The target is exodeoxyribonuclease III from Pseudomonadota.

Target sequence: MRIATWNVNSLRVRHEQVLDWLETSAPDVLALQETKLTDDQFPIVDVAEAGYCAAYSGQRAYNGVALLSRRPPTEVVTDIPQFDDPQRRILAATIEGVRVVNLYVVNGSEVGSDKYEYKLHWLGRVTEYLATELRRHRYLVVLGDFNIAPTDLDVYDPELCRERILCSTPEREALRALLNVGLEDVFRRLHPEEPGFTWWDYRSAAFRRNLGLRIDLILASHALAQRATACEVDPAPRRLPRPSDHAPVWADFDLDTSG

Starting nanobody, numbered sequentially along the chain: QVQLVESGGGSVQAGGSLRLSCAASGNRDDLDAMGWFRQGPGKEREGVASIRLDDDIAYYTDSVKGRFTISQDNAKNTIYLQMNSLKPEDTAMYFCAGGLAYYGDDIRPSDFDYWGRGTQVTVSS

Predicted structure:
């Protein structure tokens, strides 16, 4: 089972790139972030013609999340229970026996800002939700744009980035608390020494110079992580005209389907 | 759909000032960036200035740095180009542009999705 995540930085702009990627990579599940579309604007017909079901939760101009899958999603959740947040940043569904939680974590703008404090609060509430989901689902994947580089290995210049947004101690502690509910970082499990950057600034030729961060993650419950056979970053879409600033990340899981 | 309408062009003596305006209508909230481009006689369209609408981060082409200022008024859905210390070389048709995505510090026509019809600026020596 191949499960992938991609912050597309506008699905309206990247629509054709997404359809091309679905064709070439053929994932069983693709999680999208920053769709920047309302639900009425979601390209459901084109996605269906590509052979995918869709669940989506969007808003105008900002944010927006979707799950594209070969098989129909069930138990679709677009909000954290008892946390009525208008920002469209979370979408959860069950697909072929795997609980999939797609996150677009708050960027936070700069350390100490109101958006930064909102980020930390939002992560705390998501962590509580994930703990509940782990009690109900043995196979859980939590993926998306976490807007946090987990360690210094995940940053092109740790000294330059130290204690700045995406790399601050409170953000990394929040991510660690989230992992401690029972999740493993699949890429890092399989690649203990590779930087694995997933995002490069558009400015200063950062992609060509490989000045990146690993902020797009695939986290799996311990039971599911033990079945991971591959996890890779696909930088090819970053080389296209008008690319997203993020690259897709995918993981393969060897699931027993013989029931 | 986004519509962009420029105004404020005209003729001015070298050393003078002009302020261009670009009013955005329609689905303007879909834009991440706006900018100004110009096209002189027999020349290709070139970037002048851009602004990221979320936080007002602005970029300028080297030939206008220190002389031109891009700004926005969110209440009026309008961006401005304040042009000071104008030179004859600044003579051009000036175009407002809007982009659905922001692509950093380069100001390239291919990164913008919507265009105004332009306003003429003529600087006499």
């Amino acid at each position: 089972m191949r499960i992938a995540t991609w912050n597309v930085n506008s699905l309206r702009v990247r629509h054709e790139q997404v359809l091309d990627w679905l064709e070439t990579s053929a994932p069983d599940v693709l999680a999208l972030q920053e769709t920047k579309l309302t639900d009425d604007q979601f390209p459901i017909v084109d996605v269906a013609e590509a052979g995918y079901c869709a669940a989506y939760s969007g808003q105008r101009a900002y944010n927006g999340v979707a799950l594209l899958s070969r098989r129909p999603p069930t138990e679709v959740v677009t909000d954290i229970p008892q946390f009525d947040d208008p920002q469209r940043r979370i979408l959860a569904a069950t697909i072929e026996g795997v609980r999939v939680v797609n996150l677009y974590v708050v960027n936070g703008s700069e350390v100490g800002s109101d958006k930064y404090e909102y980020k930390l609060h939002w992560l705390g509430r998501v962590t509580e939700y994930l703990a509940t989901e782990l009690r109900r689902h043995r196979y859980l994947v939590v993926l998306g744009d976490f807007n946090i580089a987990p360690t210094d290995l995940d940053v092109y210049d740790p000294e330059l980035c130290r204690e700045r947004i995406l790399c601050s101690t409170p953000e990394r502690e929040a991510l660690r608390a989230l992992l401690n509910v029972g999740l493993e970082d699949v890429f890092r499990r399989l690649h203990p020494e590779e930087p694995g950057f997933t995002w490069w600034d558009y400015r200063s030729a950062a992609f060509r110079r490989n000045l990146g961060l690993r902020i797009d993650l695939i986290l799996a419950s311990h039971a599911l992580a033990q079945r991971a056979t591959a996890c890779e970053v696909d930088p090819a879409p970053r080389r296209l005209p008008r690319p997203s600033d993020h690259a897709p990340v995918w993981a393969d899981f060897d699931l027993d389907t013989s029931g | 759909q986004v519509q962009l309408v420029e105004s404020g062009g005209g003729s001015v003596q070298a050393g003078g000032s002009l302020r261009l305006s670009c009013a955005a209508s329609g689905n303007r909230d879909d834009l991440d960036a706006m900018g100004w481009f110009r096209q002189g006689p027999g020349k290709e369209r070139e970037g002048v200035a851009s602004i990221r609408l979320d936080d007002d981060i602005a970029y300028y082409t080297d030939s206008v740095k220190g002389r031109f200022t891009i700004s926005q008024d969110n209440a009026k859905n309008t961006i401005y180009l304040q042009m000071n210390s104008l030179k004859p070389e600044d003579t051009a048709m000036y175009f407002c542009a809007g982009g659905l995505a922001y692509y950093g510090d380069d100001i390239r026509p291919s990164d913008f999705d919507y265009w105004g019809r332009g306003t003429q600026v003529t600087v006499s020596s």

Every structure here is computed, and every statement about binding rests on a predicted score for the interface, not on a measurement.

The mutant Y59F+Y103F+D111N is a far poorer predicted binder than the starting nanobody and cannot be placed reliably on the target. The binder's Tyr59 and Asp111 only graze the surface, but its Tyr103, in CDR3, hydrogen bonds to the target's Arg14 and Arg242 and lies against both of them and Tyr202. Phenylalanine keeps the ring without the hydroxyl, a plausible cost, though the other mutations may contribute.

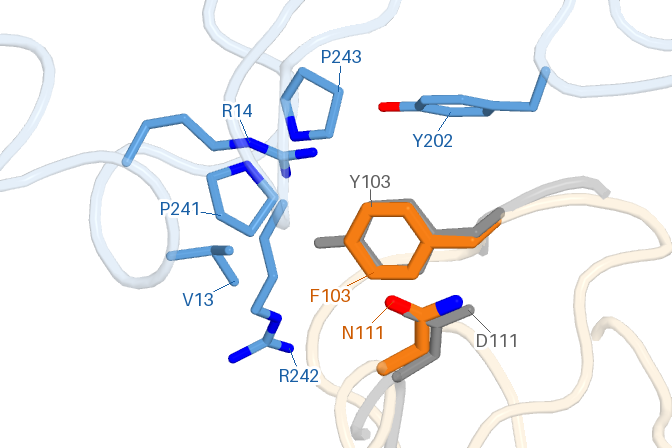
Y103F and D111N near the target's Arg14, Tyr202 and Arg242, with old side chains in gray, new ones in orange and target residues in blue. Only one of the repeated predictions is pictured each time, with dashes for its possible hydrogen bonds; the text counts only contacts that most of the models share.

For D54E+G104V+D105Y, the predicted effect is strongly negative, and no dependable complex emerges. In the parent sequence, Asp54 of CDR2 hydrogen bonds to the target's Tyr62, while Gly104 and Asp105 of CDR3 lie by the target's Arg203. Larger side chains may crowd this stretch, and tyrosine removes a negative charge beside an arginine.

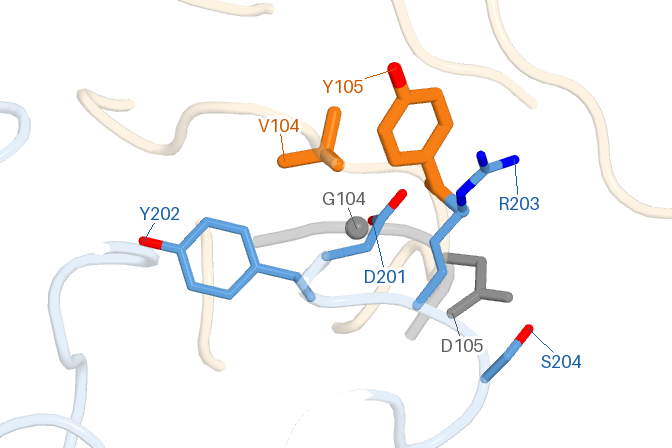
D105Y and G104V beside the target's Tyr202, Arg203 and Ser204.

D32F+G104E is predicted to bind much more weakly, with its position left uncertain. Phenylalanine cannot keep the salt bridge between the binder's Asp32, in CDR1, and the target's Lys36. Glutamate also replaces a glycine, whose small size or backbone freedom may matter near the target's Tyr202 and Arg203.

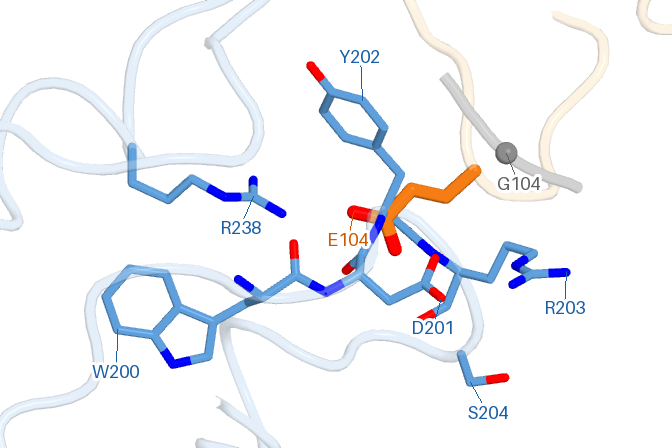
G104E laid onto the parent's pose, near the target's Tyr202 and Arg203.

N27D, in CDR1, is inferior by the score. The binder's Asn27 only brushes the target's Arg60, whereas aspartate forms a salt bridge with it, and the binder's Asp111 gains a backbone hydrogen bond to the target's Arg242. These contacts look favorable and do not explain the decline.

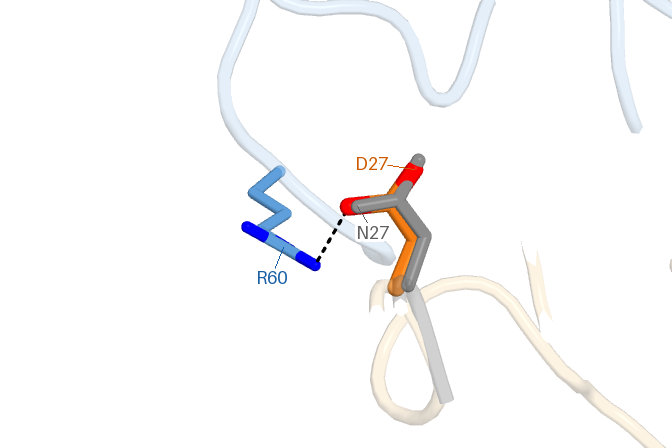
N27D beside the target's Arg60.

Y102G+Y103S has a large negative predicted effect and yields no trustworthy pose. The binder's Tyr102 lies lightly against the target's Tyr202 and Arg203, next to the closely engaged Tyr103. Removing both rings probably strips CDR3 of much of its packing surface, and serine is likely too short to stand in for the tyrosine hydroxyl.

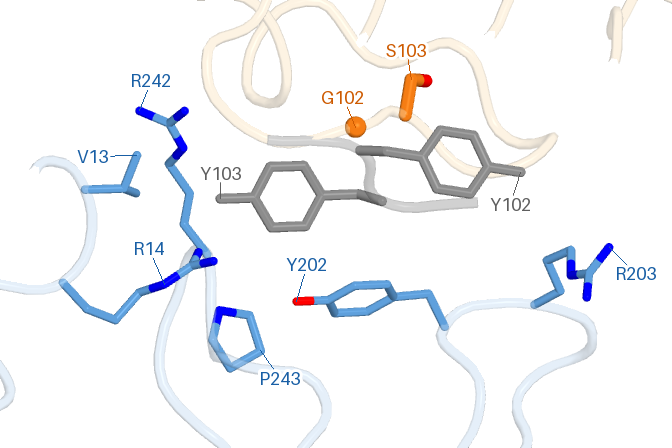
Y103S and Y102G laid onto the parent's pose, near the target's Arg14, Tyr202, Arg203 and Arg242.

R28L is far inferior by the score, and its placement is unresolved. The binder's Arg28, in CDR1, makes only glancing contact with the target's Arg60, so the interface offers little explanation. An effect on the shape of the loop is possible.

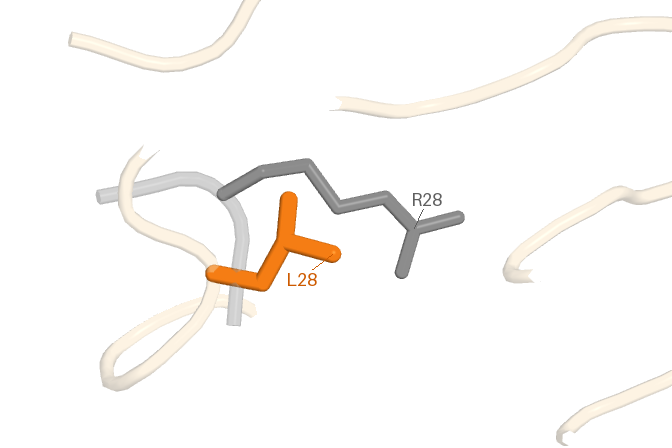
R28L, with no target residue close enough to be drawn.

With D105A, the nanobody is predicted to bind far more weakly and has no well-defined position. Its Asp105 rests against the target's Arg203 without a salt bridge. Alanine removes both contact surface and negative charge, and because this mutation stands alone, it suggests that the carboxylate matters, whether to the interface or to the loop.

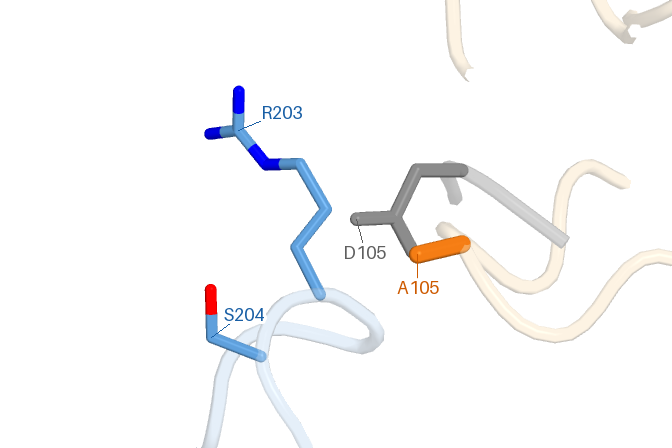
D105A beside the target's Arg203 and Ser204.

L100N gives a much poorer predicted binder, again without a reliable pose. Leu100 of the binder's CDR3 sits against the target's helical Arg12 and Val13. A polar amide is probably a poor substitute for leucine against valine and the hydrocarbon stem of arginine.

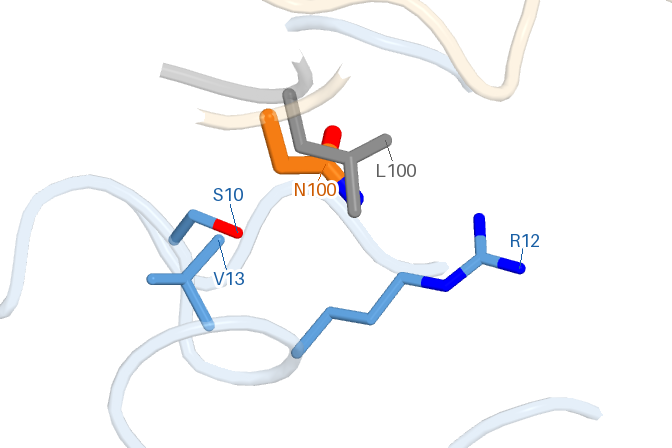
L100N near the target's Ser10, Arg12 and Val13.

D29E+D32E+A101G is predicted to bind more tightly and becomes the parent sequence. Where the binder's Asp29 only skims the target's Arg60 and Ala61, the longer Glu29 lies along Arg60 and forms a salt bridge with it. The binder's Glu32 preserves the bridge to the target's Lys36, and Gly101, like the alanine before it, makes little contact.

Elsewhere, the binder's Tyr59 settles against the target's Arg203, while Tyr103 gives up its packing on the target's Arg14 and its hydrogen bond to Arg242. The extra reach at position 29 is an attractive explanation, but no mutant isolates it.

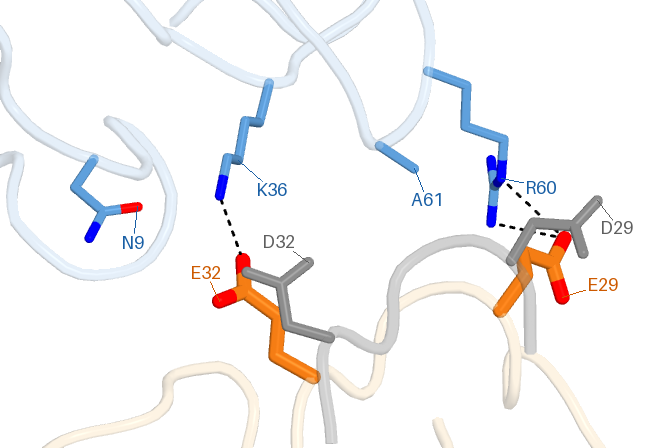
D29E and D32E with the target's Lys36, Arg60 and Ala61.

The predicted effect of Y102K+D111L is sharply negative, leaving the arrangement of the complex in doubt. Lysine brings positive charge near the target's Arg203, and leucine removes negative charge near its Arg242. Neither original residue makes much contact, but both mutations may worsen the electrostatic match.

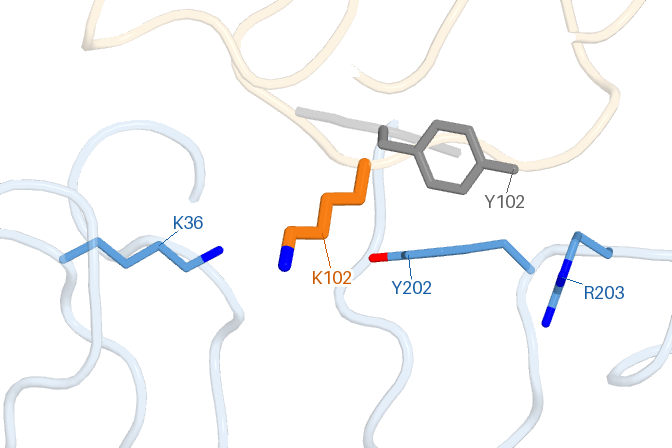
Y102K laid onto the parent's pose, near the target's Lys36, Tyr202 and Arg203.

E32L+D54T+Y103F is a much poorer predicted binder and finds no convincing fit. The binder's Asp54 now hardly meets the target's Tyr62, so the likelier costs are Glu32's salt bridge to the target's Lys36 and Tyr103's hydrogen bond to the target's Arg14. Their shares cannot be separated.

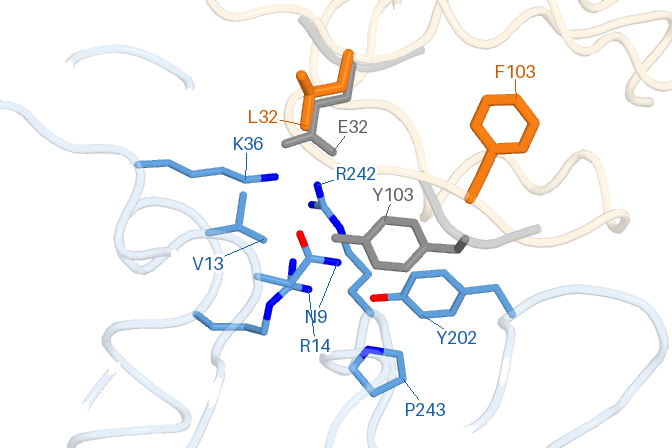
Y103F and E32L laid onto the parent's pose, near the target's Arg14, Lys36, Tyr202 and Arg242.

G101S+S110I, both in CDR3, is superior by the score and is carried forward. Glycine only grazes the target's Arg242, whereas the binder's Ser101 hydrogen bonds to the target's Arg14 and the backbone of Asn9. The binder's Ile110 makes a backbone hydrogen bond to Arg242, which serine only brushed, so any benefit of its side chain may be indirect.

The binder's Tyr103 also recovers its lost contacts, and its Arg108 hydrogen bonds to the backbone of the target's Pro241. Together, the mutations seem to seat CDR3 more fully.

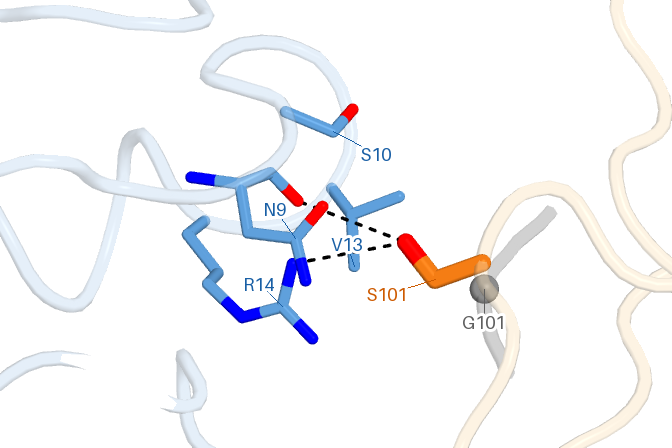
G101S near the target's Asn9, Ser10, Val13 and Arg14.

I110V+D111E is predicted to bind much more weakly than this new parent. The binder's Val110 keeps the backbone hydrogen bond to the target's Arg242 and adds packing against it, while Glu111 remains as peripheral as aspartate. The contacts do not account for so large a loss from such conservative mutations.

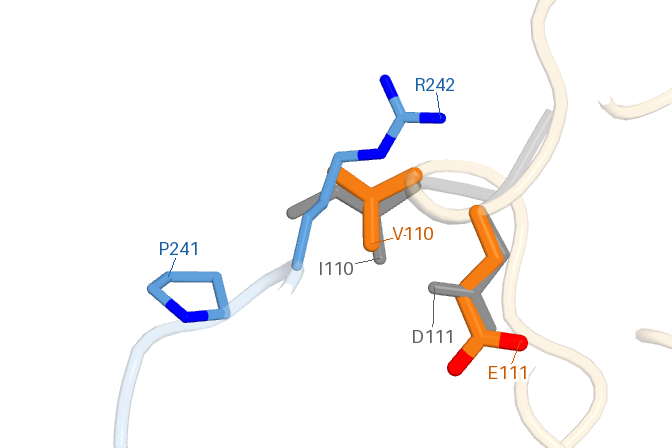
I110V and D111E beside the target's Pro241 and Arg242.

Y59D, in CDR2, is a better predicted binder and becomes the parent sequence. The binder's Tyr59 leans on the target's Arg203, whereas aspartate forms a salt bridge with it, and the binder's Tyr102 gains a hydrogen bond to the same arginine. The improvement belongs to this single mutation and suggests that a complementary charge serves better here than a ring.

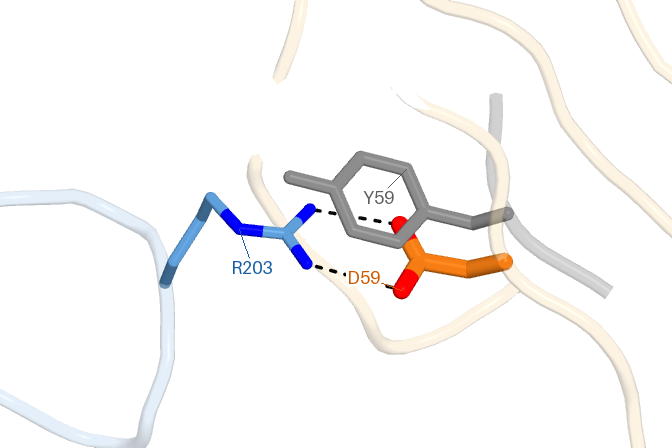
Y59D beside the target's Arg203.

E29W+G104Y+D113E is far inferior by the score, with no credible docking arrangement. Tryptophan removes the binder's Glu29 salt bridge to the target's Arg60, and tyrosine adds bulk near the target's Tyr202 and Arg203. Glutamate keeps the charge of Asp113 in CDR3, but its length may disturb that residue's salt bridge to the target's Arg242.

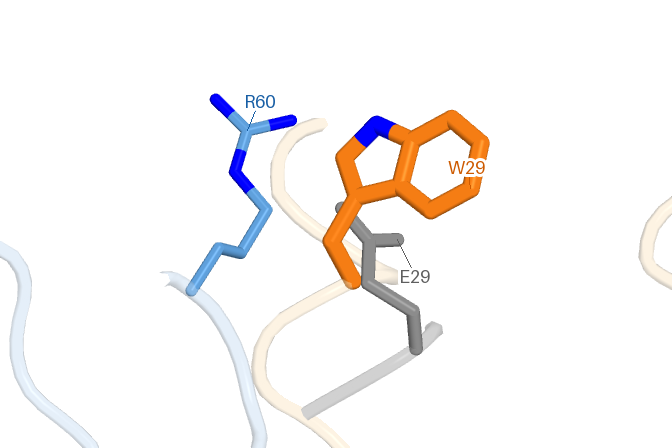
E29W beside the target's Arg60.

For E29L+Y102F+D111E, the predicted effect is heavily negative and the pose is uncertain. Leucine cannot form a salt bridge with the target's Arg60, and phenylalanine lacks the hydroxyl with which the binder's Tyr102 can hydrogen bond to the target's Arg203. D111E, near the target's Pro241 and Arg242, may add to the cost.

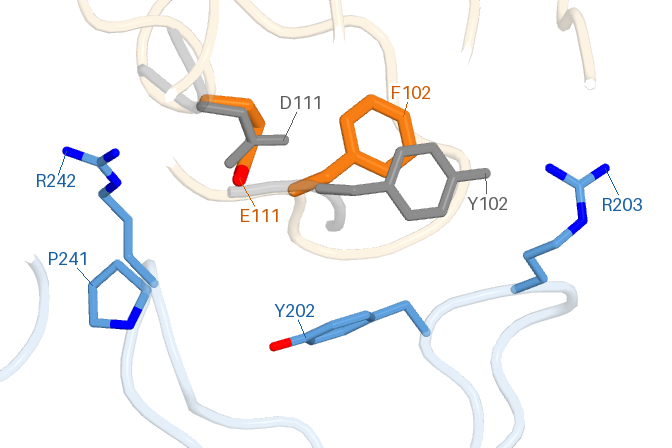
Y102F and D111E laid onto the parent's pose, near the target's Tyr202, Arg203, Pro241 and Arg242.

D105F+R108G+D111E is predicted to bind far more weakly and cannot be positioned with confidence. In the parent, Asp105 lies against the target's Arg203 and hydrogen bonds to the backbone of Ser204, while Arg108 bonds to the backbone of the target's Pro241. Neither replacement has a side chain able to make those bonds, though D111E again confounds the comparison.

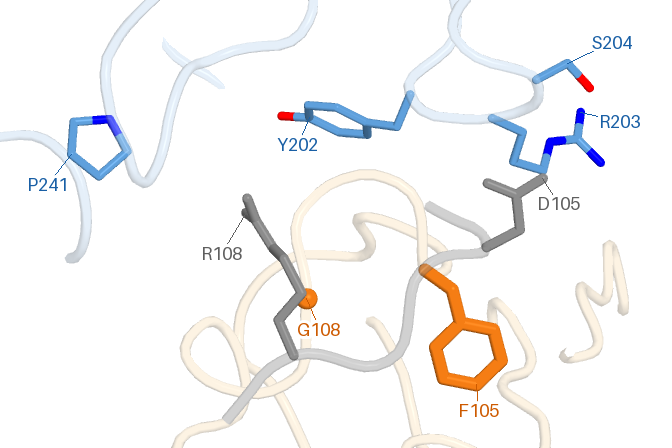
D105F and R108G near the target's Arg203, Ser204 and Pro241.

The best design overall is the Y59D mutant, which carries D29E+D32E+Y59D+A101S+S110I relative to the start. It is a far better predicted binder than the starting nanobody, and its interface is modelled with confidence.

Final sequence: QVQLVESGGGSVQAGGSLRLSCAASGNREDLEAMGWFRQGPGKEREGVASIRLDDDIADYTDSVKGRFTISQDNAKNTIYLQMNSLKPEDTAMYFCAGGLSYYGDDIRPIDFDYWGRGTQVTVSS

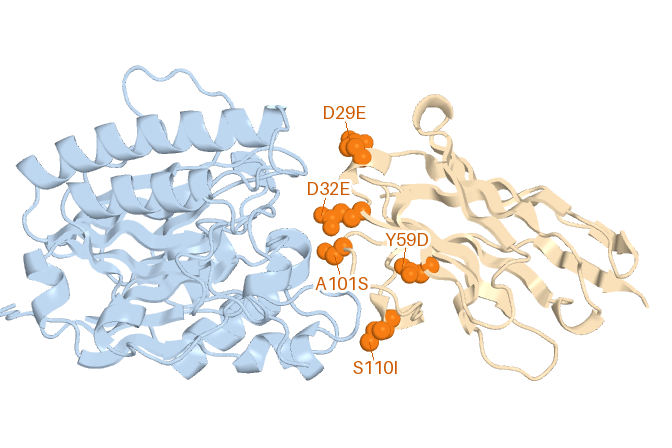
The final complex, with the target in pale blue, the binder in pale orange and side chains that differ from the start as orange spheres.

Against this arginine-rich site, the predictions favor well-placed acidic side chains. The binder's Glu29 pairs with the target's Arg60, Asp30 with Arg12 and Arg60, Glu32 with Lys36, Asp59 with Arg203, and Asp113 with Arg242. More negative charge is not automatically favored: position 27 does better as asparagine, which hydrogen bonds to Arg60 in the final model.

In CDR3, the predictions favor hydrophobic Leu100 against the target's Val13, a small hydroxyl at 101 for Arg14, and tyrosines at 102 and 103. The first tyrosine engages the target's Arg203, and the second spans Arg14, Tyr202, Arg242 and Pro243. The binder's Asp105 and Arg108 add hydrogen bonds to the target's backbone.

The clearest mutations to avoid are R28L, L100N, D105A and, less severely, N27D. Evidence from combined mutations also argues against losing the tyrosine hydroxyls, enlarging Gly104, putting hydrophobic residues at 29 or 32, or altering the Ile110 and Asp111 pair.